Engineer: A site that mixes aromatic rings, small alanines, charged side chains and a loop's backbone asks a binder to bury nonpolar surface without stranding polar groups. Ours is on KdpE, a DNA-binding response regulator from Acidithiobacillus, and the minibinder has 64 residues.

The target sequence is: MAQEAAILLVEDDAAIAQFLQRALRAEGHYDLRWENTAAKAKVGLRQRRSQGADPFLAIFLDLGLPDGDGLDLIPWFRRETPESIVMVLSARGQEVDKVEALQRGADDYLTKPFTVGELLARLQAHLRRLGRKSEQGPLRVGDWALVDDRRCLRIGAREISLTAKEYQLLRLLLRHAGAVLTHRQILAAIWGPSHAEDNHYVRIYIQRLREKIEADPNAPQYLITELGLGYRLVIPDPSRSDS

The starting binder is: SDPYDEAFSLFMRVKREIIEKGIDSEEGILEAHEDLVKSIKDQGLNVDPSYLKNLYYQLYQLIQ

A model of the two together, with the target as the first chain:
């Protein structure tokens, strides 16, 4: 019955929705669940959860909804289904629109009009990177530990929940703790080669991680900017505490 | 069966022909879309006009 991976589409244009349902089924074998308002999307997600179904693999979200600003729906999805990939589909491609959506918690931004091939290629690239075996398994550095099955960071007794993409990024940084990773290295590893010039994605995701991990996100002690180069994760070594 | 399924199948055939023939102009895309719409109507497939407009946008993106 529920053998197909499910995707939630929040889109008020029936022509786009009907086309995407068929295209995703034919080319990707995905079950696209369509809701045409923000309110219906929230009800639909809550109903799916109450029925014990697997989380949506991804959410495709149009920002221009009749009953509210789709940007406000992004943080709601991040709280309710952190494991889902959130991709914004929008008619405007301005950098400020992309930055705002990503700051709110989106994983990717795709400007309308787009081909189904482009949409599927981006989705599948995100899924492949989340499923890479070299980027799985327990990882500990100092008193920091990544917990794969809950997608969280544990620092001593403190536990910090992460979205799938946040977990992937932090894992990359933690594997290379102490070393500078360039914007290009991070983009290629987390978003793939098609995003190699989208430096805003890295900056925004680092800020999202800082907000969750740092005592003061504006004065980070762990997630350090190396100006003009990239970012470095610095982990204090608890075994070297001076007594 | 579902006329939207059949219309989608016709769209995929037209999309393949555009790629194989190397059509790269707006006029070529418009002509291909007009032929697609005619094929949909000739087969009696009753689909919403906005769906037909969306099919044009999908073909047009092939030349962007």
């Amino acid at each position: 019955m529920a053998q197909e991976a499910a995707i939630l589409l929040v889109e008020d244009d029936a022509a786009i929705a009907q086309f995407l349902q068929r295209a995703l089924r034919a080319e990707g074998h995905y079950d696209l669940r369509w809701e045409n308002t923000a309110a219906k999307a929230k009800v639909g997600l809550r109903q799916r959860r109450s029925q014990g179904a697997d989380p949506f693999l991804a959410i495709f979200l149009d920002l221009g909804l009749p009953d509210g600003d789709g940007l406000d729906l992004i943080p709601w999805f991040r709280r309710e289904t952190p494991e889902s990939i959130v991709m914004v589909l929008s008619a405007r491609g301005q950098e400020v629109d992309k930055v705002e959506a990503l700051q709110r918690g989106a994983d990717d931004y795709l400007t309308k009009p787009f081909t189904v091939g482009e949409l599927l290629a981006r989705l599948q690239a995100h899924l492949r990177r989340l499923g890479r075996k070299s980027e799985q398994g327990p990882l500990r550095v100092g008193d920091w530990a990544l917990v794969d099955d809950r997608r969280c960071l544990r620092i001593g007794a403190r536990e910090i929940s992460l979205t799938a993409k946040e977990y992937q990024l932090l894992r990359l940084l933690l594997r290379h703790a102490g070393a500078v990773l360039t914007h290009r290295q991070i983009l290629a590893a987390i978003w793939g080669p098609s995003h190699a010039e989208d430096n805003h994605y890295v900056r925004i995701y680092i800020q999202r991680l800082r907000e969750k991990i740092e005592a003061d996100p504006n004065a980070p002690q762990y997630l350090i900017t190396e100006l003009g180069l990239g970012y470095r994760l610095v982990i204090p070594d608890p075994s070297r505490s001076d007594s | 069966s579902d006329p939207y399924d059949e219309a989608f199948s016709l769209f995929m055939r037209v999309k393949r022909e555009i790629i194989e023939k190397g059509i790269d102009s707006e006029e070529g895309i418009l002509e291909a879309h007009e032929d697609l719409v005619k094929s949909i109507k000739d087969q009696g497939l009753n689909v919403d006009p906005s769906y037909l407009k969306n099919l044009y946008y999908q073909l047009y993106q092939l030349i962007q």

Analyst: All structures here, and all gains or losses in binding, are computed rather than measured.

Engineer: Binder Gln58, on helix 3, lies against target Phe19 and hydrogen-bonds to the backbone of target Phe114. Before I order Gln58 to Ala, does it hurt binding?

Analyst: Yes, predicted binding suffers. No reliable bound structure emerges, but alanine's side chain cannot make that hydrogen bond, which may explain the loss.

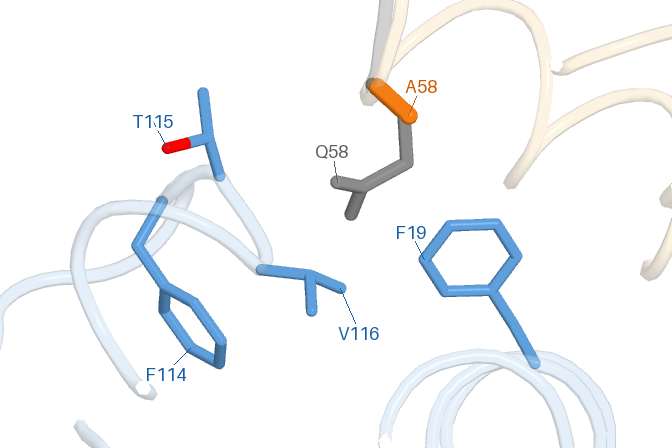
Gln58 to Ala, overlaid on the earlier pose, with the old side chain gray, the new one orange, and target Phe19, Phe114, Thr115 and Val116 blue. These views use one predicted model apiece and draw its polar contacts as dashes; a bond that most other predictions lack is treated as absent in the text.

Engineer: Binder Tyr51, also on helix 3, touches target Ala15, Gln18 and Phe19. Does the Tyr51 to Ile variant hold on as well?

Analyst: No, it is predicted to hold less well. Its placement is uncertain, though a short, branched side chain probably covers less of that target helix than a ring does.

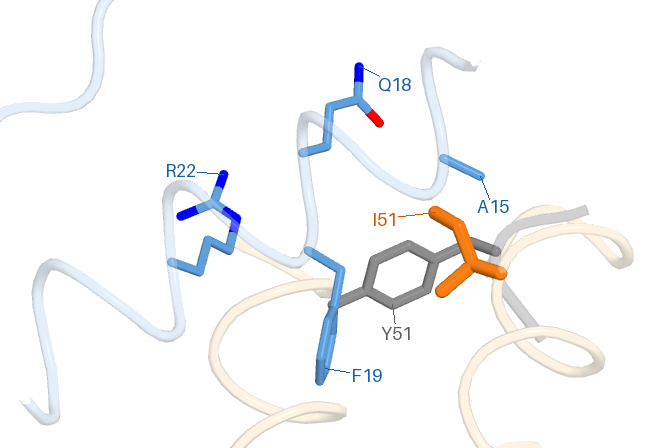
Tyr51 to Ile, with target Ala15, Gln18, Phe19 and Arg22.

Engineer: On binder helix 1, Phe11 meets target Phe19. Is Phe11 to Ile expected to increase affinity?

Analyst: No, a decrease is expected. The new contacts are unclear; giving up contact between two rings is a plausible cost.

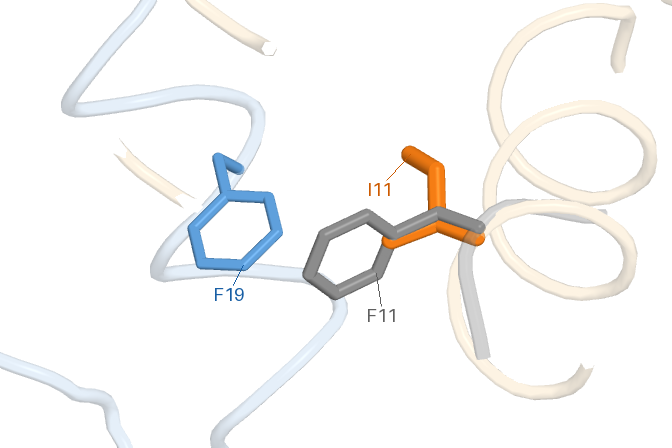
Phe11 to Ile, overlaid on the earlier pose beside target Phe19.

Engineer: Return to binder Gln58, with its contacts to target Phe19 and the Phe114 backbone. Describe the predicted effect of Gln58 to Met.

Analyst: Decline. The model settles on no dependable arrangement. Methionine has similar reach but no amide, suggesting that length alone is insufficient.

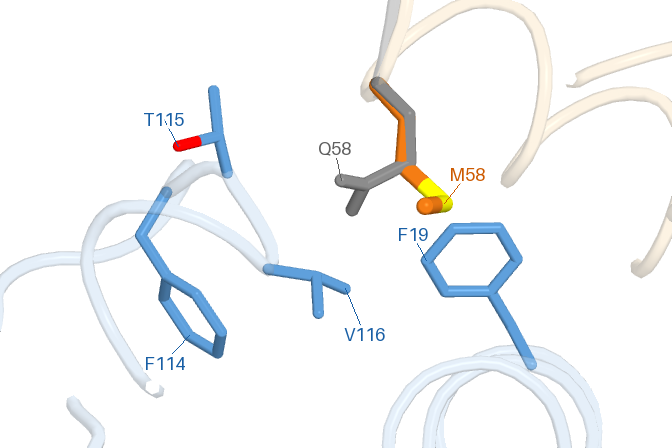
Gln58 to Met, overlaid on the earlier pose with target Phe19, Phe114, Thr115 and Val116.

Engineer: Could Phe11 to Glu, replacing that binder ring against target Phe19, weaken the interaction?

Analyst: Yes, weakening is predicted. There is no trustworthy geometry to inspect, but a carboxylate would probably pay to shed water beside a nonpolar ring. The starting design remains the current lead.

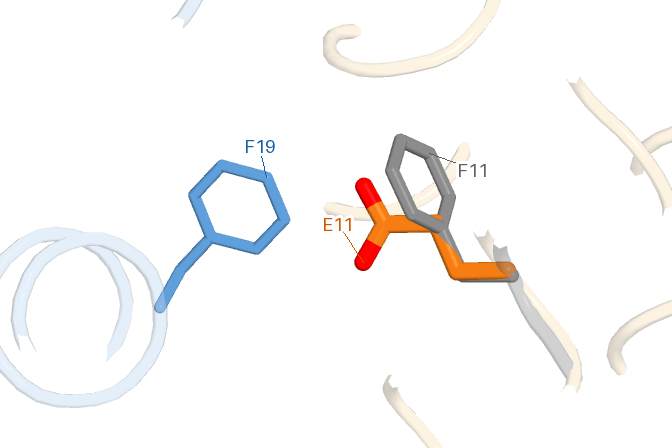
Phe11 to Glu, overlaid on the earlier pose beside target Phe19.

Engineer: Binder Asn54, on helix 3, grazes target Ala15, Ile16 and Phe19. Before Asn54 to Ile goes on the order sheet, does it hurt?

Analyst: No, it helps predicted binding greatly. Isoleucine sits firmly against all three. They form a nonpolar patch, which likely suits a branched hydrocarbon much better than a polar amide. This variant becomes the current lead.

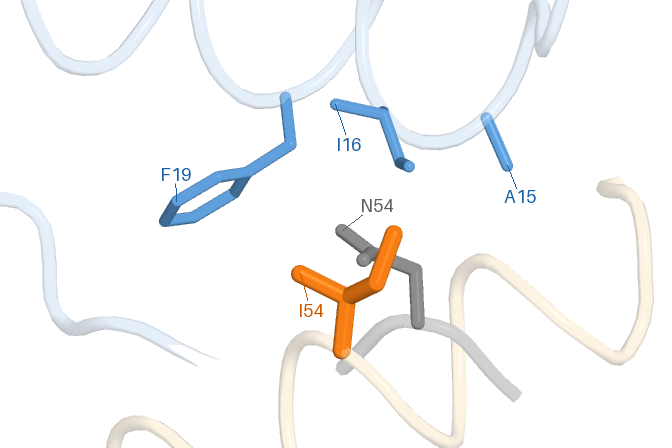
Asn54 to Ile, with target Ala15, Ile16 and Phe19.

Engineer: In that lead, binder Tyr51 still touches target Ala15, Gln18 and Phe19. With Tyr51 to Phe, does it hold on as well?

Analyst: Yes, and even better in the prediction. The ring keeps target Gln18 and Phe19, though Ala15 drops out of contact in this model. No added contact explains the gain; perhaps the hydroxyl is costly to bury. The current lead now carries Phe51 and Ile54.

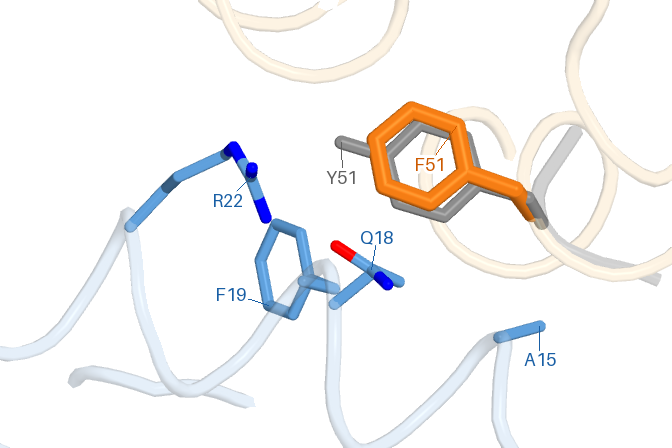
Tyr51 to Phe, with target Ala15, Gln18, Phe19 and Arg22.

Engineer: Binder Tyr4, on helix 1, rests against target Gln18 and Arg22. Should Tyr4 to Pro increase affinity?

Analyst: No, a large decrease is expected. Proline touches target Arg22 but loses Gln18. Its compact ring probably lacks the reach, and its constrained backbone may also alter the start of the helix.

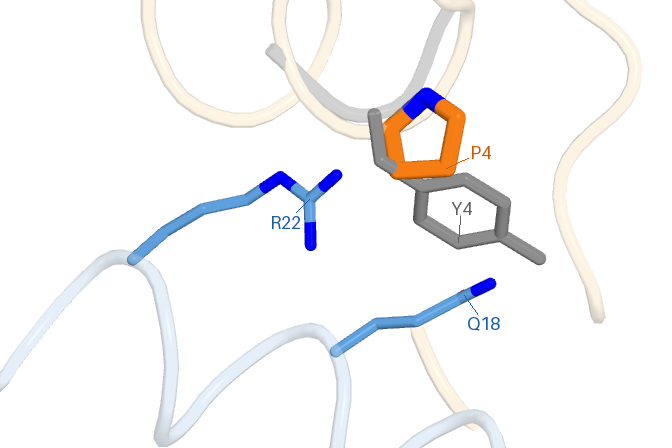
Tyr4 to Pro, with target Gln18 and Arg22.

Engineer: Next door, binder Asp5 forms a salt bridge with target Arg22. Give me a verdict on the predicted effect of Asp5 to Gln.

Analyst: Decline. Glutamine still touches the arginine, but a neutral amide cannot form the salt bridge. The negative charge seems to be what matters.

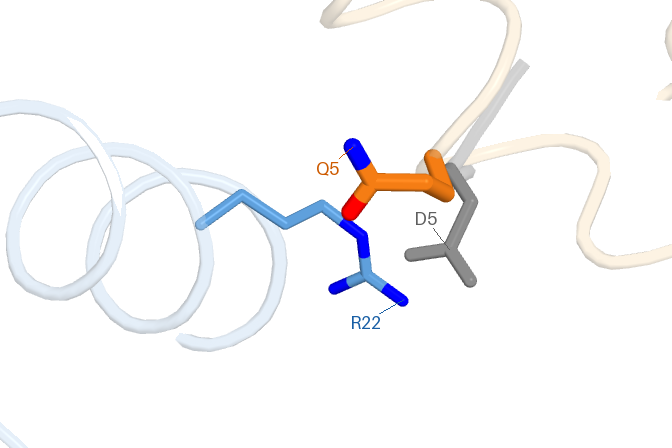
Asp5 to Gln, with target Arg22.

Engineer: Could Tyr4 to Phe, at the binder's contact with target Gln18 and Arg22, weaken the interaction?

Analyst: Yes, the modelled interaction weakens. Both contacts persist, so they don't explain it. The hydroxyl may suit these polar neighbors. The same substitution is favored at binder position 51, so its value evidently depends on the surroundings.

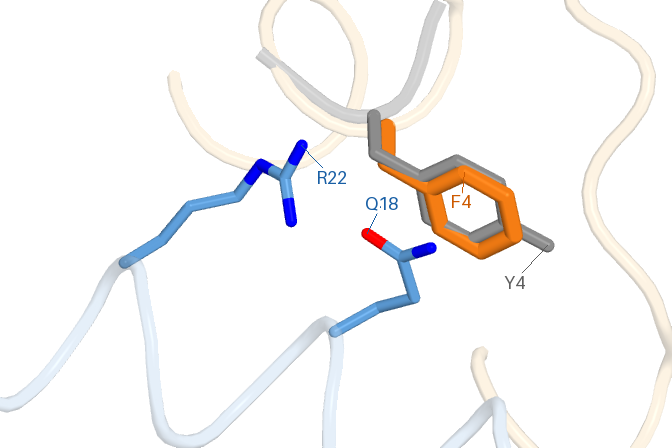
Tyr4 to Phe, with target Gln18 and Arg22.

Engineer: Binder Phe51 lies against target Gln18 and Phe19. Before I order Phe51 to His, does it hurt binding?

Analyst: Yes, predicted binding suffers badly, and the binder cannot be placed with confidence. Histidine is aromatic but smaller and more polar, which suggests this position needs a substantial, mostly nonpolar ring.

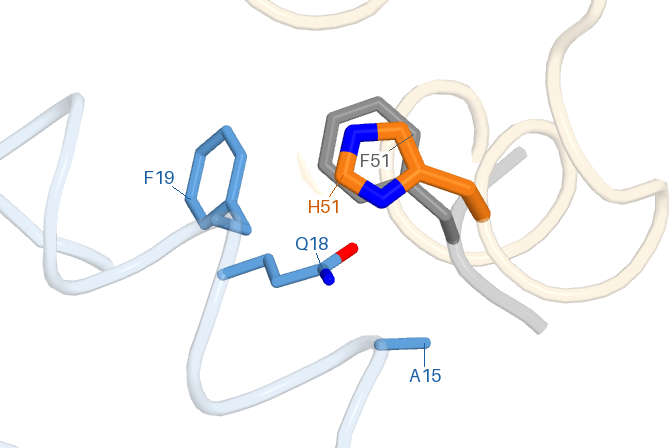
Phe51 to His, with target Ala15, Gln18 and Phe19.

Engineer: This step is Tyr4 to Ile, again replacing the binder ring on target Gln18 and Arg22. Does it hold on as well as the current lead?

Analyst: No, its computed hold is weaker. Isoleucine reaches both residues, so the contacts alone give no reason. A flat ring may lie along their side chains better than a branched group.

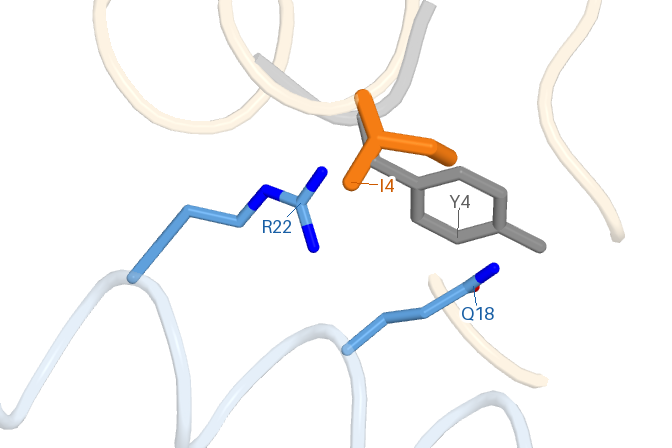
Tyr4 to Ile, with target Gln18 and Arg22.

Engineer: Asp48, in a binder loop, touches target Ala15. Is Asp48 to Leu expected to raise affinity?

Analyst: Yes, an increase is expected. Leucine covers target Ala14 as well as Ala15. Their methyl groups offer a charge no partner, so a hydrocarbon is probably the better match. Leu48 joins Phe51 and Ile54 in the current lead.

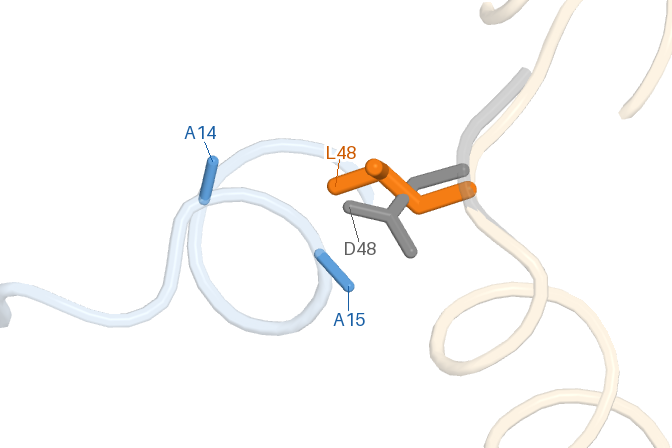
Asp48 to Leu, with target Ala14 and Ala15.

Engineer: Binder Gln58 now touches target Phe19 and Thr115 and hydrogen-bonds to the backbone of Phe114 and Val116. What is your prediction for Gln58 to Phe?

Analyst: Decline, and a steep one. The ring contacts target Phe19, Thr115 and Val116, but the hydrogen bonds vanish. Elsewhere, binder Leu48 loses target Ala14 and Ala15, and binder Tyr57 loses target Phe114. The added bulk may shift the whole binder.

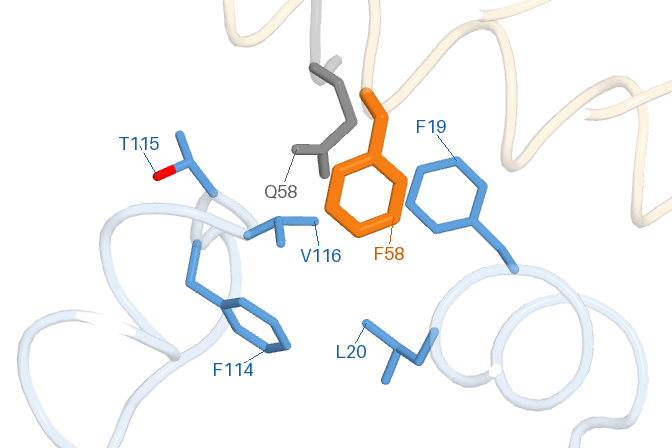
Gln58 to Phe, with target Phe19, Leu20, Phe114, Thr115 and Val116.

Engineer: Binder Gln61, near the end of helix 3, leans on target Thr115. Could Gln61 to Asp weaken the interaction?

Analyst: Yes, it is predicted to. Aspartate still touches that threonine, leaving the cause unclear. A shorter, charged side chain may be less comfortable against the loop.

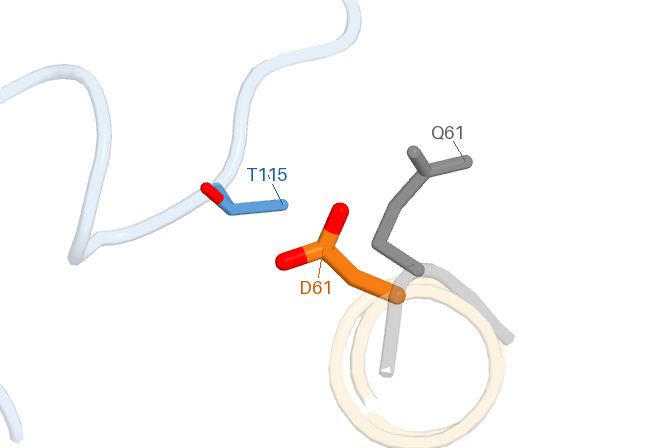
Gln61 to Asp, with target Thr115.

Engineer: Consider Gln58 to Ala in the current lead, where the glutamine meets target Phe19 and Thr115 and bonds to the Phe114 and Val116 backbone. Before I order it, does it hurt here?

Analyst: Yes, computed binding suffers here too. Alanine keeps only target Phe19. Binder Tyr57 also loses target Pro113 and Phe114, and binder Phe8 loses target Ala26. Alanine, methionine and phenylalanine all lack the amide, so its hydrogen bonds likely help seat the binder.

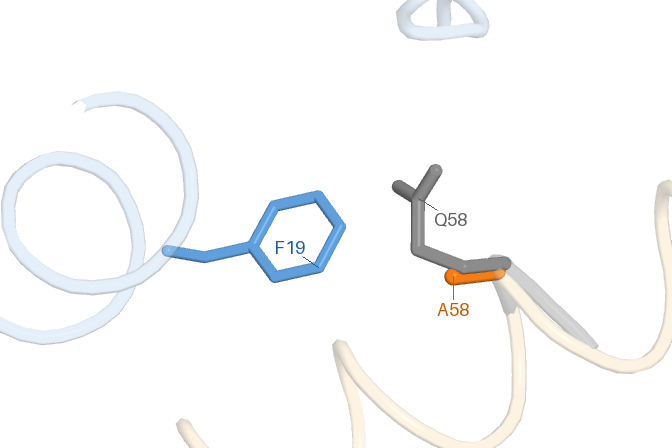
Gln58 to Ala beside target Phe19, with the earlier binder overlaid on the new pose.

Engineer: Which design comes out best overall?

Analyst: The one combining three mutations: Asp48 to Leu, Tyr51 to Phe and Asn54 to Ile. It is predicted to bind far better than the start, and its interface is modelled with confidence.

Its sequence is: SDPYDEAFSLFMRVKREIIEKGIDSEEGILEAHEDLVKSIKDQGLNVLPSFLKILYYQLYQLIQ

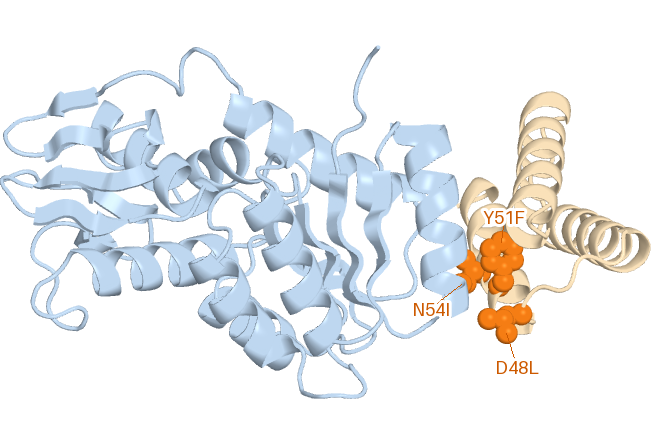
The final complex, with the target pale blue, the binder pale orange and the side chains that differ from the start as orange spheres.

Engineer: So what does this target want from a binder?

Analyst: The predictions favor nonpolar cover over target Phe19 and nearby Ala14, Ala15 and Ile16. On the binder, that means isoleucine at 54, which gives the largest gain, leucine at 48 and phenylalanine at 11 and 51. Binder Phe8 and Leu55 also touch target Phe19, though no step tests them.

Around that core, they favor matched polar groups: binder Gln58 for the target loop's backbone, Gln61 beside target Thr115, Tyr4 across target Gln18 and Arg22, and Asp5 pairing with target Arg22 and Arg25. Binder Asp2 and Lys15 form salt bridges with target Arg22 and Glu27 respectively, and binder Tyr57 bonds to the backbone of target Pro113, but their contributions are untested.

They disfavor small polar or charged side chains on the nonpolar patch, isoleucine in place of the rings at 4, 11 or 51, proline or loss of the hydroxyl at 4, a neutral amide at 5, aspartate at 61, and trading the amide at 58 for a nonpolar group, whether small or large.